# A nanobody against a Mycoplasma YigZ family protein

The starting design is a 126-residue nanobody (VHH), modelled against a YigZ family protein from Mycoplasma, or possibly one domain of it. Every structure and outcome here is computed, and none is measured.

Target sequence: MFELIIKKSTFIAFAYEVTSKSQVSEINQELWKLHPKAKHICYAYLIFENGRLEEKGDDNSEPKGSAGIPLLNLLKIQKRQNIAVFVIRYFGGILLGKNKLPGAYIKTASGALKILDNKL

Starting nanobody, numbered sequentially along the chain: QVQLQESGGGLVQAGGSLRLSCAASGGTSSIKNMAWFRQAPGKAREFAAGIIILIGLTDYEDSVKGRFTISRDNAKNTMYLQMNSLKPEDTAVYYCAATTTFLVEPKPGRDEYKYWGKGTQVTVSS

In silico complex, binder last:
Amino acid sequence: MFELIIKKSTFIAFAYEVTSKSQVSEINQELWKLHPKAKHICYAYLIFENGRLEEKGDDNSEPKGSAGIPLLNLLKIQKRQNIAVFVIRYFGGILLGKNKLPGAYIKTASGALKILDNKL
Amino acid sequence: QVQLQESGGGLVQAGGSLRLSCAASGGTSSIKNMAWFRQAPGKAREFAAGIIILIGLTDYEDSVKGRFTISRDNAKNTMYLQMNSLKPEDTAVYYCAATTTFLVEPKPGRDEYKYWGKGTQVTVSS
Repeated sequence: MFELIIKKSTFIAFAYEVTSKSQVSEINQELWKLHPKAKHICYAYLIFENGRLEEKGDDNSEPKGSAGIPLLNLLKIQKRQNIAVFVIRYFGGILLGKNKLPGAYIKTASGALKILDNKL
Repeated sequence: QVQLQESGGGLVQAGGSLRLSCAASGGTSSIKNMAWFRQAPGKAREFAAGIIILIGLTDYEDSVKGRFTISRDNAKNTMYLQMNSLKPEDTAVYYCAATTTFLVEPKPGRDEYKYWGKGTQVTVSS
């Protein structure tokens, strides 16, 4: 996992190799059980499943296009395959504004992706 | 309730190989993470290898990396530890551990595993 603190908000990212959308859904459910007080859990994936590319960016309750879509674009730019990235946010009392949210999510997720690469 | 039973321990010469098995029973569909720990004489029980069941993600203690391989047969609810190039310092009791809590990394602390086997002795002679 990789953690950043930005404007007193805590961002925690995880990246996994995955082979199906159902694995991503189950991880998301388990992360909410572990982090019930998180403000947001956002994620993105690129998966070849059943001969098709499946992709998603999930903003959760962040402003539309400010979290999950930037994460999906990160995966695409890095040419990832069969990867999901999750970012958990705890609000720290200082608003970032929607212009700064994509950068926070991308920076935290990039750290988690580097950690995954070192383990592969 | 989850029950774990190790097998496959024994005496082996240095450079040899062993494969440990951990058979799980009782509520096995709820297991999220499994691991092997080991306890050498006079030492604390230490993480050796771990796996996240859902995605097959593994991690290893540095001293066994490249020599040990953890795997799981989902159909048999059995976890394995293949131990190659064994050294006398690998001599320990090896414990199977499991939890029904999703652990986000395969190498968490010992306190995060709820269910434990009785252990199997591995002895590596020089």

The nanobody sits across a target helix bearing Q23, E26, I27 and E30 and a strand bearing F14 and Y16. From CDR1, K32 forms salt bridges with target E26 and E30. In CDR2, L54 lies along the helix with a backbone hydrogen bond to target Q23, while I55 and L57 rest on target Y16. In CDR3, F102 covers target I27 and E30, and V104 meets target F14 and makes a backbone hydrogen bond to Y16. Binder E105 hydrogen-bonds to the backbone of target M1 and pairs with K119.

Each trial is compared with the parent, the best design up to that point.

## I55L/D59Y/T101W/V104F

With I55L/D59Y/T101W/V104F, the predicted hold on the target loosens sharply. No reliable pose emerges. Three substitutions add aromatic rings, including one where binder V104 fitted against target F14. Crowding is plausible, but no single substitution can be blamed.

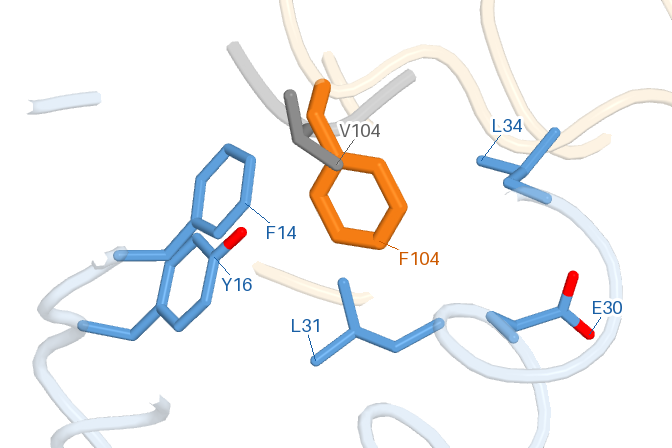
V104F near target F14, Y16 and L34, with the old side chain gray, the new one orange and target residues blue. Each close-up shows one of several predicted models, with close polar atoms joined by dashes; the text goes by what most predictions agree on, which may be fewer bonds.

## I55V

For I55V, the computed call on binding is favorable, and it becomes the parent. Valine keeps target Y16 and trades Q23 for I27, while binder L57 gains target L116. The shorter branched side chain may let CDR2 settle closer to nonpolar surface.

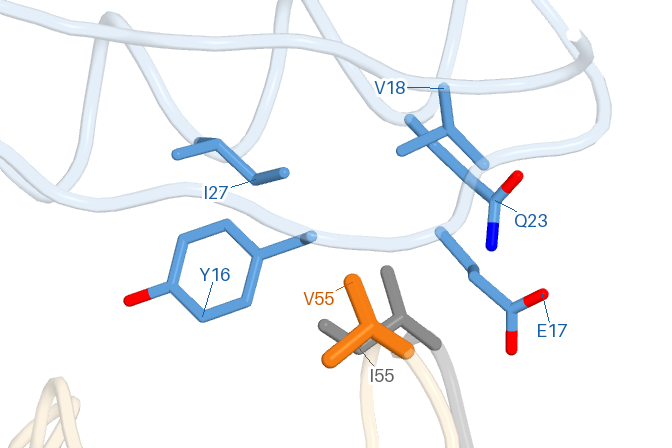
I55V beside target Y16, Q23 and I27.

## K32N/L54I/F102I/V104P

K32N/L54I/F102I/V104P produces much weaker predicted binding. The model cannot place this variant with confidence. Asparagine gives up the charge that paired with target E26 and E30, and both hydrophobic side chains on target I27 change shape. Their separate effects, and that of the proline, are unresolved.

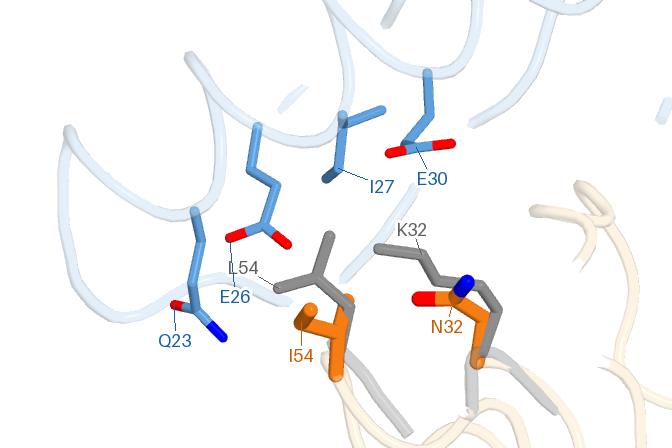
L54I and K32N, overlaid on the parent's pose, near target Q23, E26, I27 and E30.

## L57S

If L57S goes ahead, the parent is expected to remain the better binder. This CDR2 leucine lies against target Y16, L116 and K119, whereas serine only grazes Y16. The lost packing probably explains the decline.

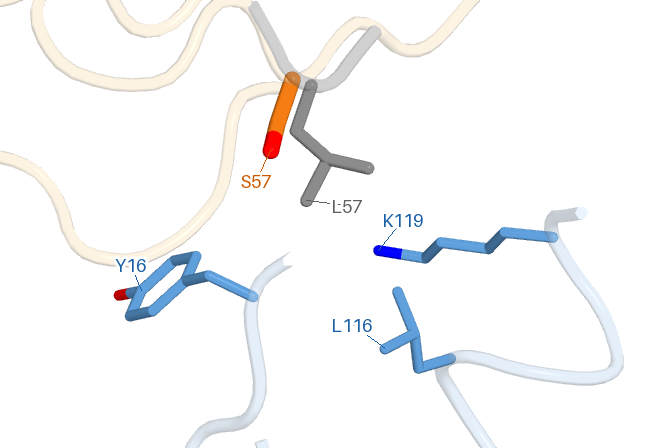
L57S with target Y16, L116 and K119.

## E105L

E105L ranks far below the parent in predicted binding. Leucine can neither hydrogen-bond to the backbone of target M1 nor pair with K119, and it hardly reaches either. Binder L57 also loses target L116. This position appears to need a polar partner for the target's N-terminus.

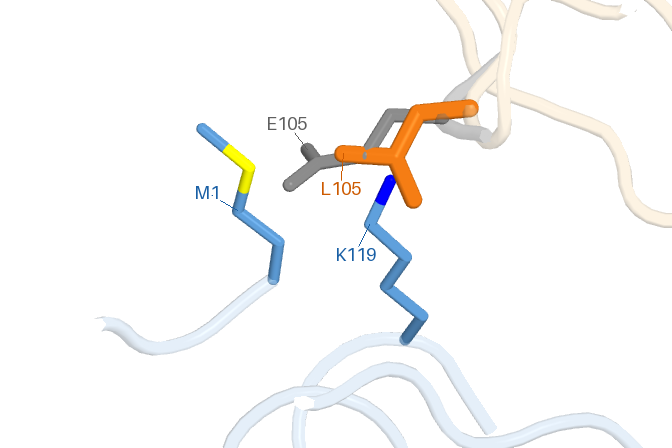
E105L with target M1 and K119.

## V55I/L57S/V104P/K114Q

With V55I/L57S/V104P/K114Q, the modelled binder holds the target more firmly, and all four substitutions pass into the new parent. Binder I55 returns to target Y16 and Q23, while S57 and the CDR3 residue Q114 make no lasting contact. P104 keeps target F14 and the backbone bond to Y16, and adds L34.

Binder E105 gives up its salt bridge but now nestles against target M1 and F14, and binder D59 takes over at K119. Binder L54 loses target I27. Proline may help by stiffening CDR3, though this trial does not isolate it. L57S, unfavorable alone, is at least tolerated in this combination.

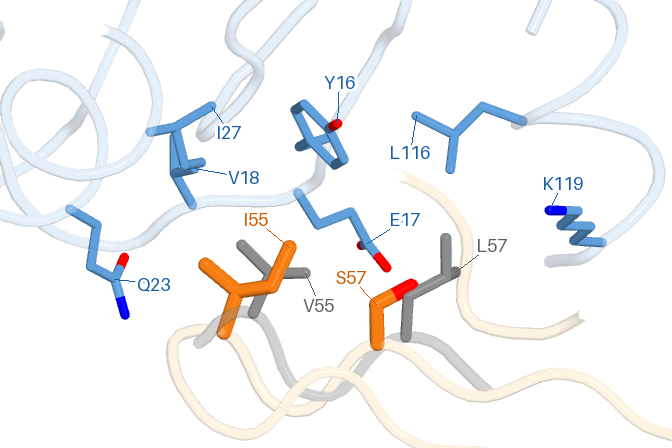
V55I and L57S near target Y16, Q23, I27, L116 and K119.

## I55L/F102M/E105Q/P106Y

With I55L/F102M/E105Q/P106Y, the computed hold loosens greatly. The pose shifts: binder M102 leaves target I27 and E30 for Y16, and Q105 leaves M1 for E17. Binder L55 adds target I27, but Y106 finds no stable partner. Binder L54 loses target Q23, and the D59 salt bridge breaks. The new contacts apparently cannot replace the old arrangement.

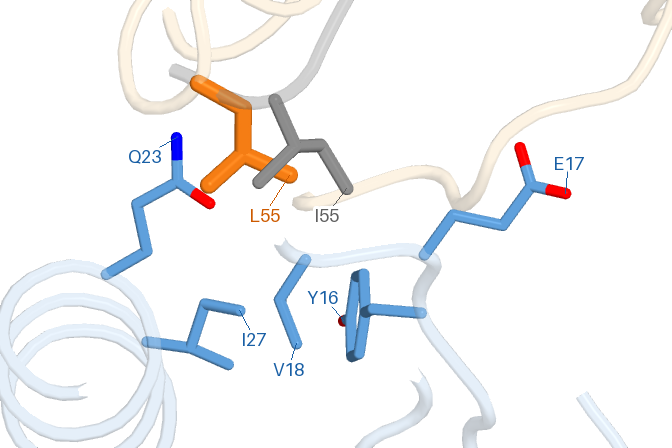
I55L beside target Y16, Q23 and I27.

## I55Y/D59A/T101M/F102M

For I55Y/D59A/T101M/F102M, the predicted effect on binding is strongly unfavorable. There is no dependable pose to inspect. Alanine cannot keep binder D59's salt bridge to target K119, the ring over target I27 is gone, and tyrosine adds bulk beside target Y16. Any of these could contribute.

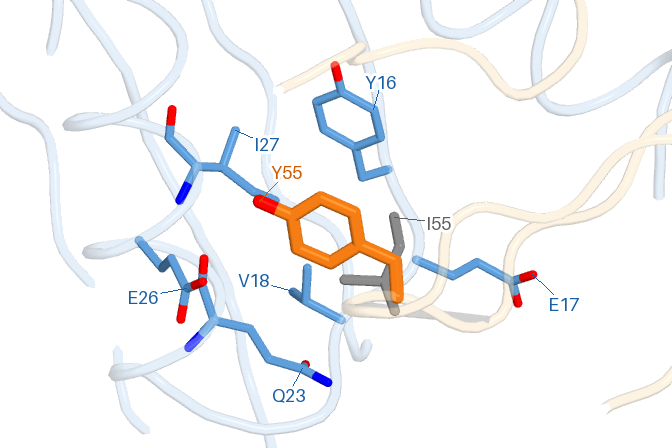
I55Y, overlaid on the parent's pose, near target Y16, Q23 and I27.

## I52P/I55R/D59E/T101L

I52P/I55R/D59E/T101L gives far weaker binding in the model. Placement is again uncertain. Arginine brings charge to a hydrophobic contact with target Y16, and proline may distort CDR2, although binder I52 itself only brushes Y16. Neither effect is separable from the changes at binder positions 59 and 101.

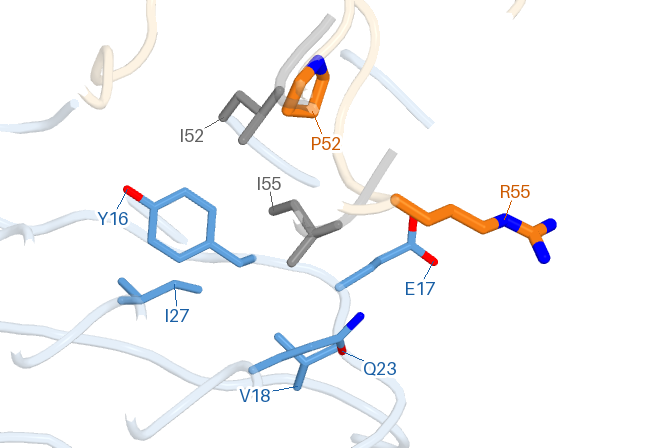
I55R and I52P, overlaid on the parent's pose, near target Y16, V18, Q23 and I27.

## L54Q

If L54Q goes ahead, the parent is predicted to bind much better than the variant. Glutamine keeps the backbone bond to target Q23 and the contact with E26, but stops packing against Q23. Binder F102 loses target I27. Binder I55 picks up I27 and binder K65 bonds to the backbone of target N118, without making up the loss. Leucine's nonpolar shape seems to matter on this helix.

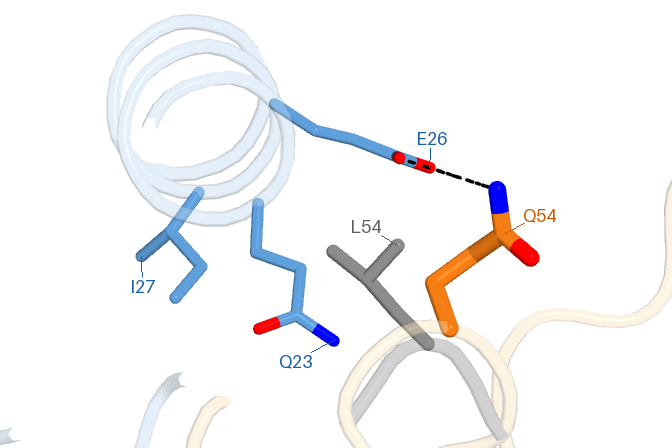
L54Q against target Q23, E26 and I27.

## F102Y

F102Y falls far short of the parent in computed binding. No trustworthy pose remains, although the only addition is a hydroxyl. The phenylalanine lies on target I27 and E30, where there may be no room or hydrogen-bond partner for that group.

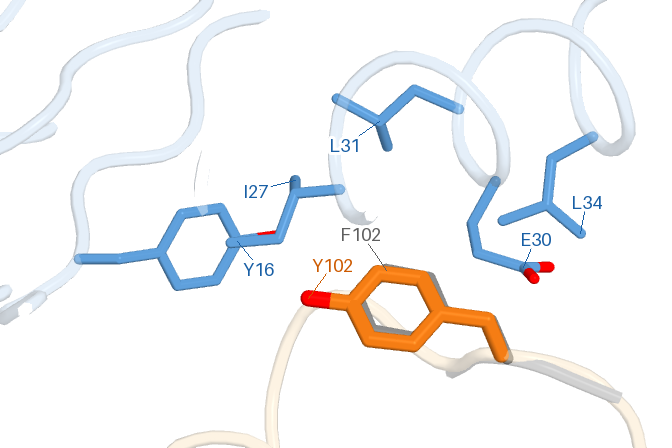
F102Y, overlaid on the parent's pose, among target Y16, I27, E30, L31 and L34.

## L54K

With L54K, the binder is predicted to hold the target much less firmly. The contacts change just as with glutamine, including lost packing against target Q23 and the separation of binder F102 from target I27. Lysine forms no salt bridge with the adjacent target E26. Both results suggest that this position needs a hydrophobic side chain despite its polar neighbors.

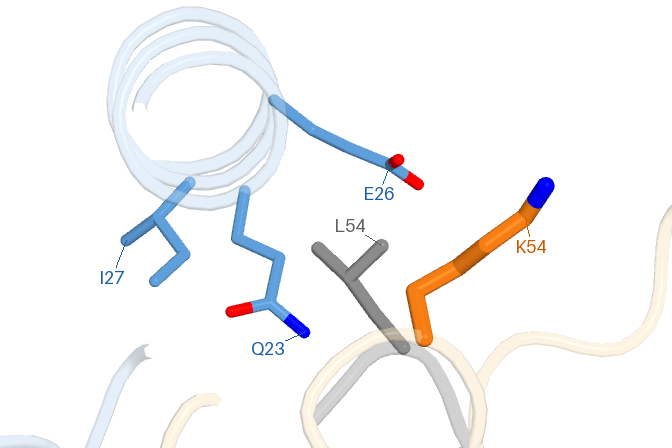
L54K against target Q23, E26 and I27.

## G56N

With G56N, the modelled hold is about the same, and the parent is kept. Neither glycine nor asparagine at this CDR2 position stays in contact with the target. Binder I55 gains target I27 with no clear benefit.

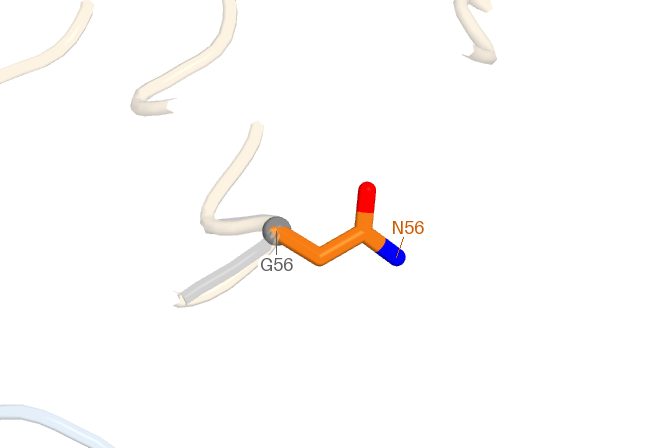
G56N, with no target residue close enough to draw.

## P104K

For P104K, the call on predicted binding is strongly unfavorable. Lysine still lies against target F14 and L34 and even reaches L31, but the backbone bond to Y16 disappears. Binder D59 loses its salt bridge, and E105 comes away from target F14. A long, charged side chain probably fits this nonpolar patch poorly compared with compact valine or proline.

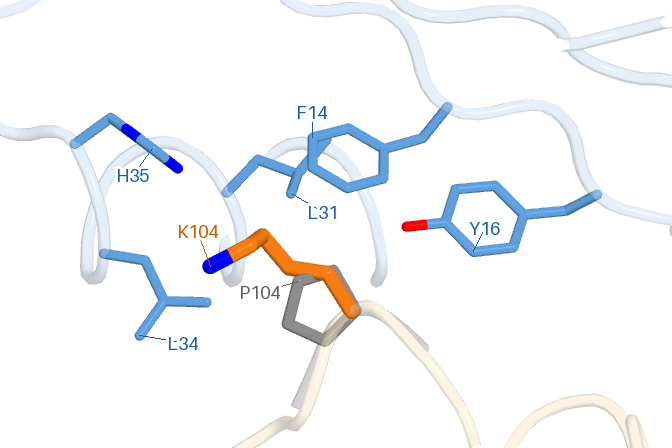
P104K among target F14, Y16, L31, L34 and H35.

## I55H/T101D/F102E/P104D

I55H/T101D/F102E/P104D leads to much weaker computed binding. The model finds no convincing pose. Three hydrophobic contact residues become polar or charged, and the new CDR3 carboxylates would approach target E30 and the nonpolar F14, I27 and L34. Repulsion and buried charge are both plausible causes.

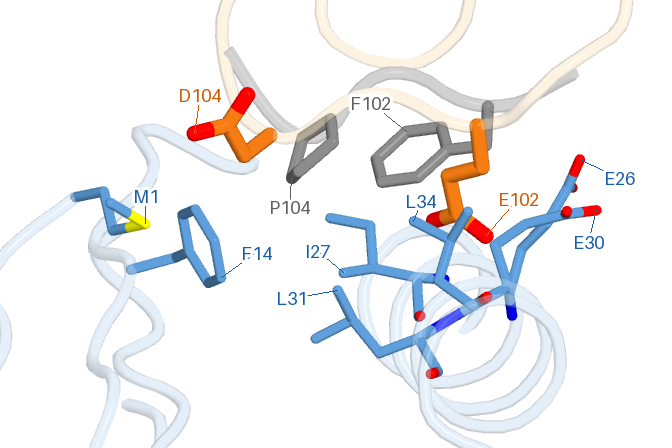
P104D and F102E, overlaid on the parent's pose, near target F14, I27, E30 and L34.

## P108M

If P108M goes ahead, the parent is predicted to be outperformed, so the substitution is kept. Neither residue at this CDR3 position makes a persistent contact with the target. The contacts do not explain the gain, though an effect on loop shape is possible.

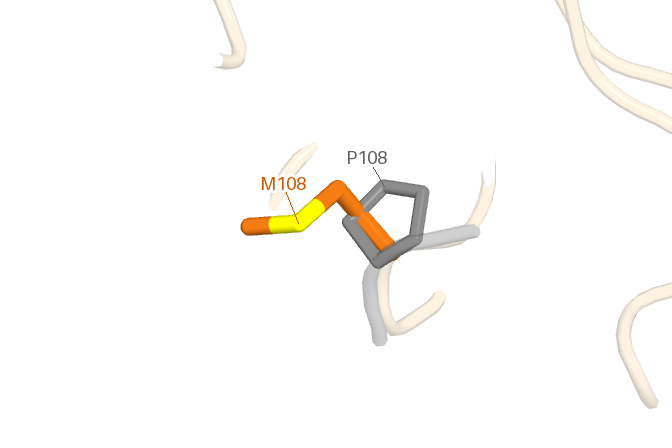
P108M, with no target residue close enough to draw.

## The resulting design

The best design is L57S/V104P/P108M/K114Q relative to the start. Its predicted binding is far better, and its interface is modelled with confidence.

Final nanobody: QVQLQESGGGLVQAGGSLRLSCAASGGTSSIKNMAWFRQAPGKAREFAAGIIILIGSTDYEDSVKGRFTISRDNAKNTMYLQMNSLKPEDTAVYYCAATTTFLPEPKMGRDEYQYWGKGTQVTVSS

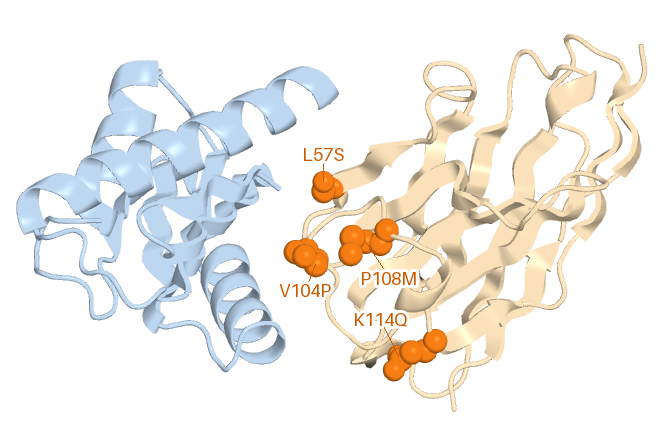
The whole final complex, with the target pale blue, the binder pale orange and side chains that differ from the start as orange spheres.

## What this target wants

The predictions favor a hydrophobic center: binder L54 along target Q23, E26 and I27, isoleucine or valine at binder 55 against target Y16, and binder F102 over target I27 and E30. They favor a compact residue at binder 104 that meets target F14 and keeps the backbone bond to Y16, with proline also reaching L34.

Around that center, the favored design pairs binder K32 with target E30, binder D59 with target K119, and binder E105 with the backbone of target M1. Of these, only E105 is tested alone. Binder position 56 accepts asparagine, and the value of leucine at 57 may depend on the accompanying substitutions.

The predictions argue against glutamine or lysine at binder 54, tyrosine at 102, lysine at 104 and leucine at 105, and against combinations that load the center with bulk or charge.